Target, a DUF3853 family protein from Flavobacteriales: MKKIDPQTPIWKLTVEEFLEIAKSLGLESRYEYGLKGLAKVLGCSVSKASEIKSTGILDEAIIQKGKIIIIDKQKVLELLAGK

Starting minibinder: SPEDRGELLFNMIDIAIDIFEAAGEPDLARLLRIYRSQLEAAAGVDDARIDELIINMFSEVSSRVTSPDLRELLENFFLPFAVLAEIRRRRRQQ

In silico complex, binder last:
């Protein structure tokens, strides 16, 4: 398990470092991050996840600000189920 | 990724502000904006201030939120930051 440098200011934590902290706390997150996170939720390749995202079908489950993509796992599953 | 250093915390706050506004909680969104501004001013200047602001932001917003969905958002987005900030604050006091 990769340890986070204790000197890293909190405001400079990366997505990867943030996820390591959440995992160490035992948090079951409703969210995933990035196209890799979307691929994990969809059970597919990153390339296929990017293709599906580009259709707009998941837009209500995807929050994007700059380079940060956040995926609401529950909403993805609901959208794919037609709810 | 090294390219997202200095972006995650502030983008999460900005996203949370938008979600609180859409959910009919403009007072909590305004509170988040105040903390966002104070955090931006302290970034790169005062790490102890950053840690205290994060702890206070999480505690104050959590004490006022009533929606289970908004509480879950707060915990998922900010609890890891708040816990780390508390650990670092306590280490400074030793």
């Amino acid at each position: 398990m990769k340890k986070i440098d204790p000197q890293t200011p909190i405001w400079k934590l990366t997505v990867e470092e943030f996820l390591e902290i959440a995992k160490s706390l035992g948090l079951e997150s409703r969210y995933e991050y990035g196209l890799k996170g979307l691929a994990k939720v969809l059970g597919c390749s990153v390339s296929k996840a990017s293709e599906i995202k580009s259709t707009g079908i998941l837009d209500e489950a995807i929050i994007q600000k700059g380079k940060i993509i956040i995926i609401d796992k529950q909403k993805v599953l609901e959208l794919l189920a037609g709810k | 990724s090294p390219e997202d250093r200095g972006e995650l915390l502030f983008n999460m706050i900005d996203i949370a502000i938008d979600i609180f506004e859409a959910a009919g909680e403009p007072d909590l969104a305004r509170l988040l904006r105040i903390y966002r501004s104070q955090l931006e001013a302290a970034a790169g200047v005062d790490d102890a201030r950053i840690d205290e602001l994060i702890i206070n932001m999480f505690s104050e917003v959590s004490s006022r939120v009533t929606s289970p969905d908004l509480r879950e958002l707060l915990e998922n987005f900010f609890l890891p930051f708040a816990v780390l900030a508390e650990i670092r604050r306590r280490r400074r006091q030793q």

Every structure and binding outcome described here was computed, not measured.

## Mutant 1

In silico, the affinity of the binder carrying Gly6Val, Ala43Leu and Phe81Tyr declined relative to the starting design. No reliable complex emerged. Larger side chains at 6 and 43 may have crowded target Trp11, while Tyr81 brought a hydroxyl to a nonpolar site among target Ile10, Leu13 and Phe18.

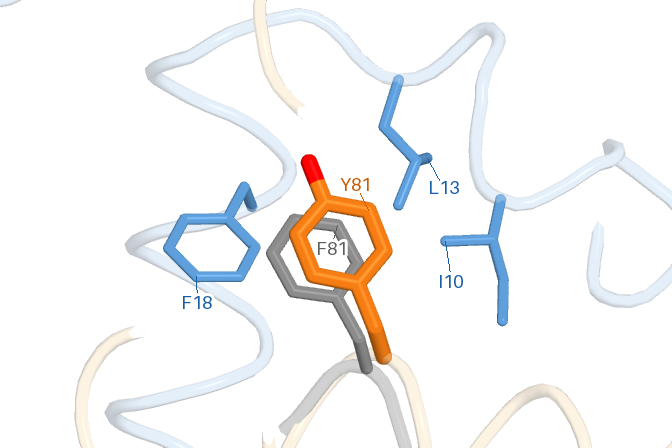
Phe81Tyr beside target Ile10, Leu13 and Phe18, with the old side chain gray, the new one orange and target residues blue. Only one of the repeated predictions is pictured each time, with dashes for its possible hydrogen bonds; the text counts only contacts that most of the models share.

## Mutant 2

With Asp4Ala, Asn11Asp and Phe77Asn, predicted binding fell sharply, and the binder's placement became uncertain. Asp4 had hydrogen-bonded to the target's Val15 backbone, and Asn11 had touched target Ile68. Phe77 had rested on target Tyr31 and Ile70, a surface probably ill suited to small, polar asparagine.

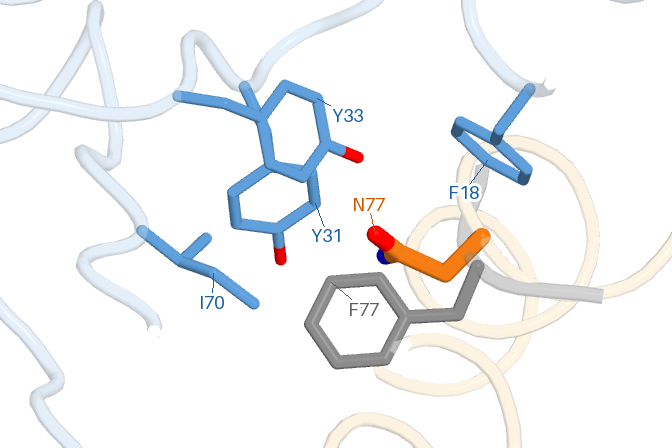
Phe77Asn, overlaid on the earlier pose, near target Tyr31 and Ile70.

## Mutant 3

Once Ala43Trp, Asn76Lys and Pro80Phe were made, modelled recognition deteriorated greatly, leaving no dependable pose. Pro80, in helix 5, had nestled among target Phe18, Ile21, Ala22 and Leu27, where phenylalanine may not fit. Bulk beside target Trp11, or losing Asn76's hydrogen bonds to target Ser29 and Arg30, could also have contributed.

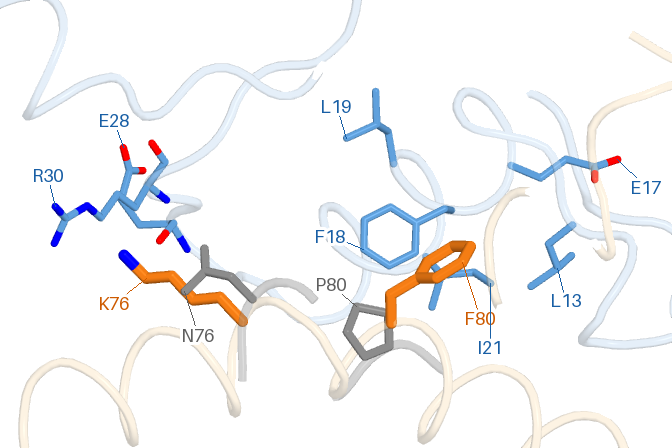
Pro80Phe and Asn76Lys, overlaid on the earlier pose, near target Phe18, Ile21 and Arg30.

## Mutant 4

Leu8Ile with Phe10Gln was of interest because it impaired predicted binding. The complex could not be modelled with confidence. In helix 2, Leu8 had lain against target Val15 and Phe18, and Phe10 against target Trp11. Altered branching at 8 or the missing ring at 10 plausibly loosened this packing.

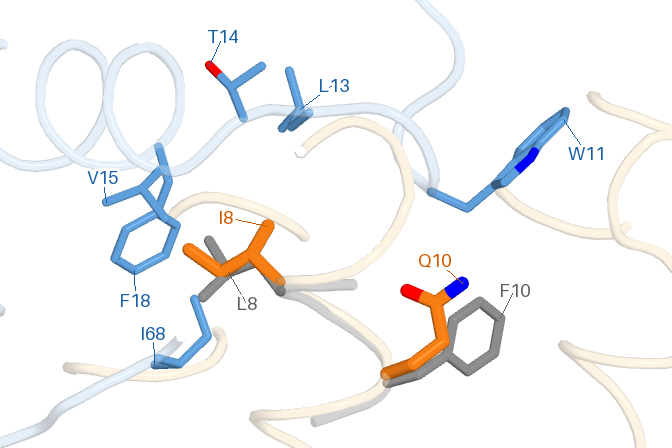
Leu8Ile and Phe10Gln near target Trp11, Val15 and Phe18.

## Mutant 5

The computed affinity of the Leu8Thr, Gln38Glu and Ile54Lys mutant dropped far below the running best, with no trustworthy binding mode. Gln38 had made no lasting target contact. Threonine offered target Val15 and Phe18 less hydrophobic surface, and lysine put a charge where Ile54 had met target Ile10, making these the likelier causes.

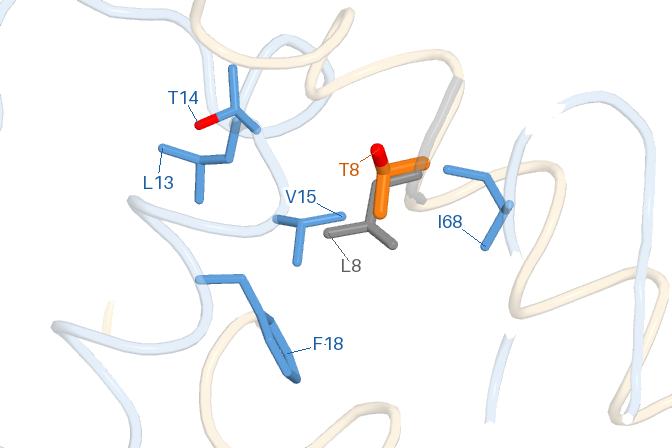
Leu8Thr, overlaid on the earlier pose, near target Val15 and Phe18.

## Mutant 6

With Leu8Trp and Val83Ala, predicted binding went up, and this mutant became the running best. Trp8 kept leucine's contacts with target Val15 and Phe18 and also reached Thr14, Tyr33 and Ile68. Ala83 still touched target Leu25. The broad indole probably filled a patch that leucine only partly covered, although neither mutation was tested alone.

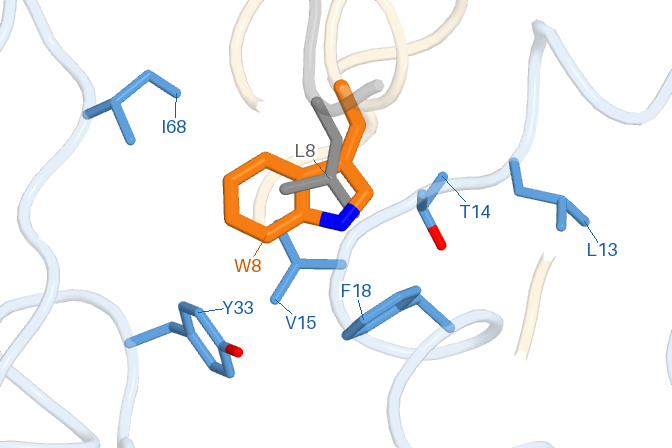
Leu8Trp among target Thr14, Val15, Phe18, Tyr33 and Ile68.

## Mutant 7

When Leu73Ile and Pro80Val were introduced, modelled recognition deteriorated. Residue 73 still only grazed target Tyr31, and Val80 retained proline's partners, so these contacts did not explain the decline. Elsewhere, the binder's N-terminal contacts rearranged.

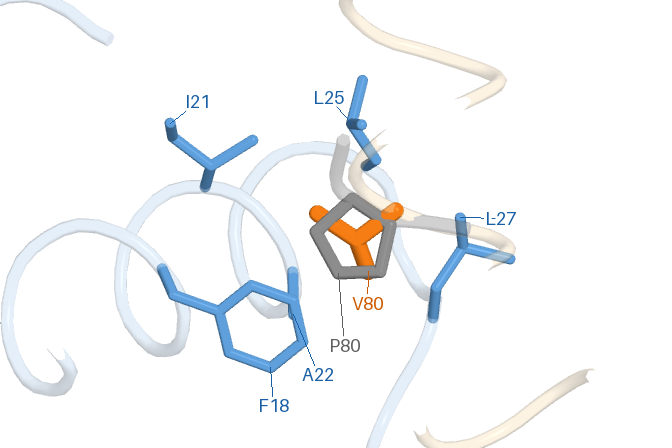
Pro80Val against target Phe18, Ile21, Ala22 and Leu27.

## Mutant 8

Pairing Pro80Val with Phe81His was notable for severely impairing predicted binding. No convincing complex formed. Because the previous mutant had held a pose with Val80, suspicion fell on His81, probably too polar to replace phenylalanine against target Ile10, Leu13 and Phe18.

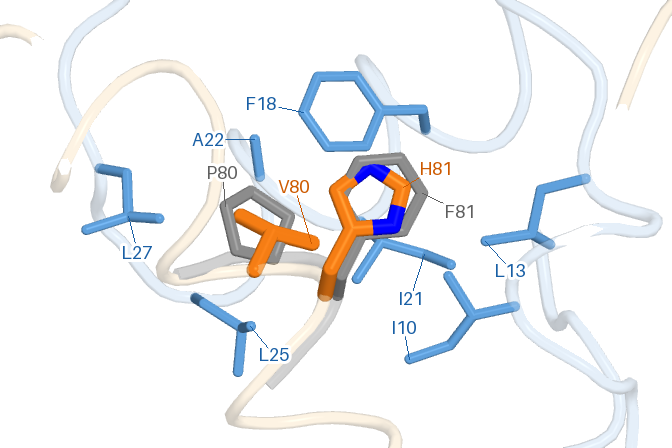
Pro80Val and Phe81His near target Ile10, Leu13, Phe18 and Ile21.

## Mutant 9

In silico, the Glu7Ser and Leu84His mutant's affinity improved over the running best, and both mutations were carried forward. Glu7 had merely brushed target Trp11, whereas Ser7 hydrogen-bonded to its backbone. His84 preserved leucine's packing on target Ile10, Leu13 and Ile21, while adding contact with Pro6 and a hydrogen bond to the Thr8 backbone. Histidine probably suited this site because it could both pack and find a polar partner. Binder Asp47 also gained a hydrogen bond to target Trp11, though binder Arg5 lost its salt bridge to target Glu17.

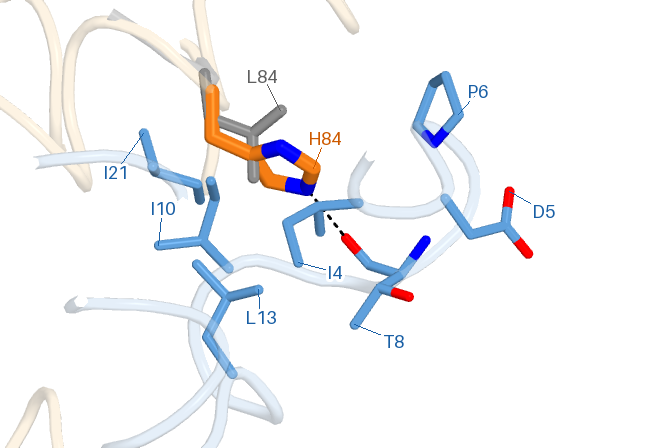
Leu84His among target Pro6, Thr8, Ile10, Leu13 and Ile21.

## Mutant 10

With Asp47Lys and Asp51Glu in helix 4, predicted binding went down. Asp47 had touched target Pro9 and hydrogen-bonded to Trp11; lysine, which cannot accept a hydrogen bond, only leaned on Trp11. Glu51 lost a marginal contact with target Ile10. Binder Ser7's hydrogen bond also disappeared, suggesting a weakened hold around target Trp11.

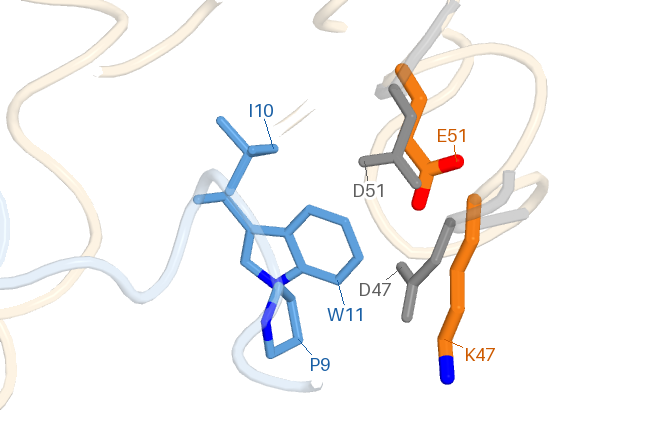
Asp47Lys and Asp51Glu near target Pro9, Ile10 and Trp11.

## Mutant 11

Once Glu3Ala, Ile19Glu and Glu72Gln were made, modelled recognition improved, giving a new running best. Residue 3 had no steady target contact in either form. Glu19 lay against target Ile63, which isoleucine had scarcely reached. Gln72 exchanged a salt bridge with target Arg30 for a hydrogen bond, so that charge pair appeared dispensable. Binder Leu9 and Leu73 gained packing on target Ile10 and Tyr31, respectively, but no single mutation could be credited.

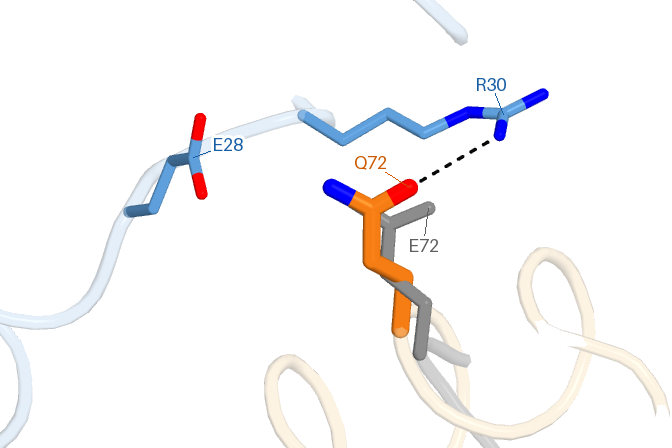
Glu72Gln near target Glu28 and Arg30.

## Mutant 12

Gly44Met with Asn76Val merited attention because it greatly weakened predicted binding. Met44 pressed on target Trp11, which glycine had hardly touched. Val76 contacted target Tyr31 and Ile70 but could not reproduce asparagine's hydrogen bond to the target's Arg30 backbone. Binder Ser7's bond was lost too. The added hydrophobic contact apparently failed to compensate.

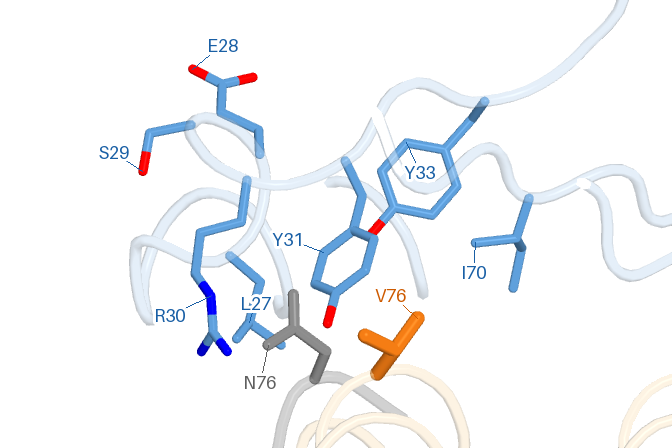
Asn76Val near target Arg30, Tyr31 and Ile70.

## Mutant 13

The computed affinity of the Leu39Met and Ser63Ala mutant was on par with the running best, which was retained. Neither position consistently touched the target before or after, in keeping with this neutral result.

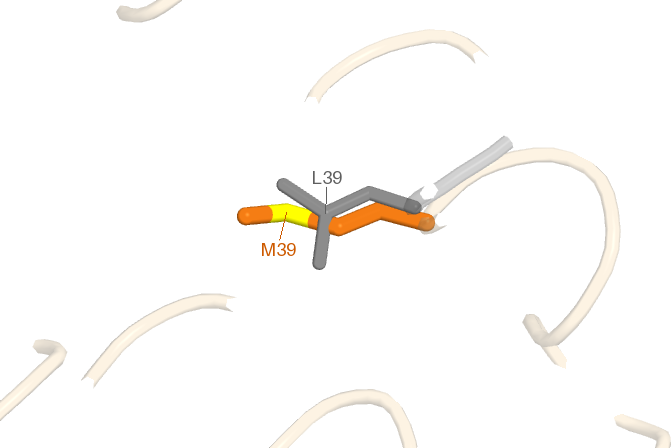
Leu39Met, with no target residue close enough to be drawn.

## Mutant 14

With Pro80Lys and Arg91Glu, predicted binding fell steeply, and no credible pose remained. Lysine probably fitted poorly into proline's hydrophobic site among target Phe18, Ile21, Ala22 and Leu27. Glu91 also reversed the charge of a residue that had touched target Pro6.

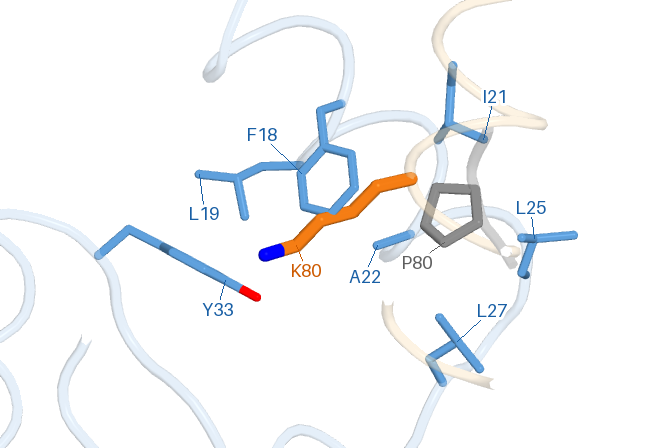
Pro80Lys, overlaid on the earlier pose, near target Phe18, Ile21, Ala22 and Leu27.

## Mutant 15

When Ile54Phe and Gln72His were introduced, modelled recognition deteriorated markedly. Phe54 still touched target Ile10, though its bulk may have shifted the binder. His72 stayed against target Arg30 without glutamine's hydrogen bond. Binder Ser7's bond to target Trp11 and binder Leu73's packing on target Tyr31 also vanished.

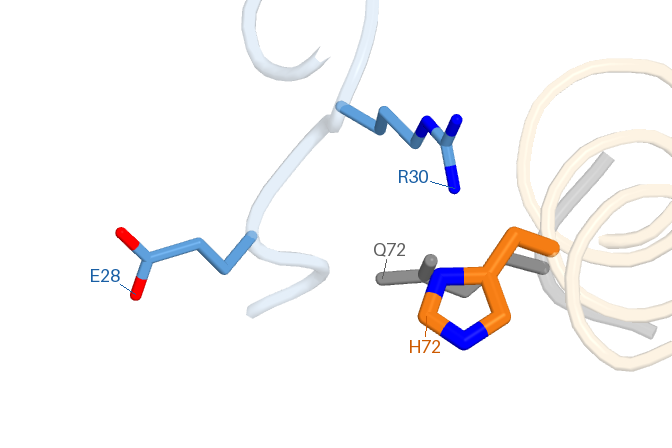
Gln72His near target Glu28 and Arg30.

## Mutant 16

Glu75Gln, Asn76His and Phe77Leu together were informative because they strongly impaired predicted binding. Residue 75 remained at the fringe of target Leu27. His76 hydrogen-bonded to the target backbone at Glu28 instead of Arg30. Leu77 gave up phenylalanine's packing on target Tyr31 and only skimmed Ile70, suggesting that it was too small. Binder Ser7's bond was again lost.

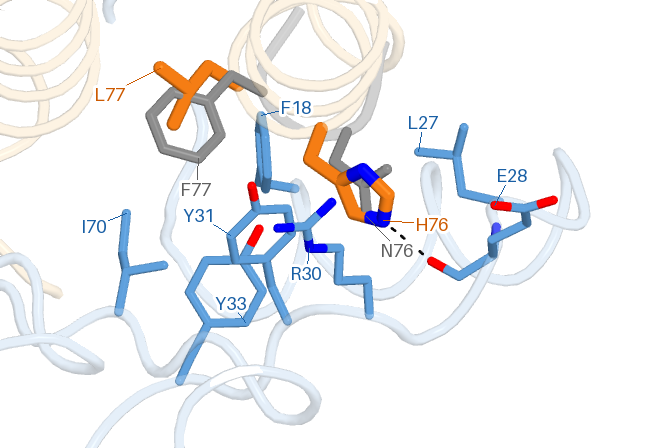
Asn76His and Phe77Leu near target Glu28, Arg30, Tyr31 and Ile70.

## Final design

Mutant 11 was the best overall, with a confidently modelled interface and far better predicted binding than the starting design. It carried Glu3Ala, Glu7Ser, Leu8Trp, Ile19Glu, Glu72Gln, Val83Ala and Leu84His.

Final sequence: SPADRGSWLFNMIDIAIDEFEAAGEPDLARLLRIYRSQLEAAAGVDDARIDELIINMFSEVSSRVTSPDLRQLLENFFLPFAAHAEIRRRRRQQ

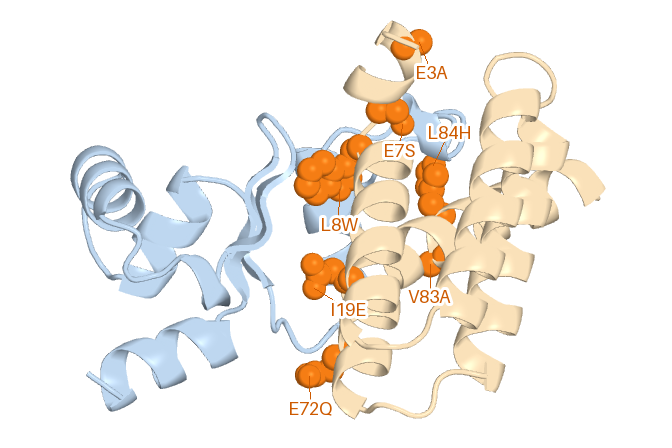
The final complex, with the target pale blue, the binder pale orange and the mutated side chains as orange spheres.

Because mutations were always combined, individual preferences remained inferences. The predictions favored a hydrophobic center built on binder helices 2 and 5: a large aromatic at 8 covering target Val15, Phe18, Tyr33 and Ile68; phenylalanine at 77 against target Tyr31 and Ile70; compact proline at 80 against target Phe18, Ile21, Ala22 and Leu27; and phenylalanine at 81 against target Leu13 and Phe18. Isoleucine at 54 suited target Ile10.

Around this center, they favored precisely placed hydrogen bonds: binder Ser7 and Asp47 to target Trp11, binder Gln72 and Asn76 to target Arg30, and binder His84 and Arg88 to the target backbone around Thr8. They argued against polar or charged side chains at binder positions 54, 77, 80 and 81, isoleucine or threonine at 8, extra bulk at 43, 44, 54 or 80, and replacement of Asn76.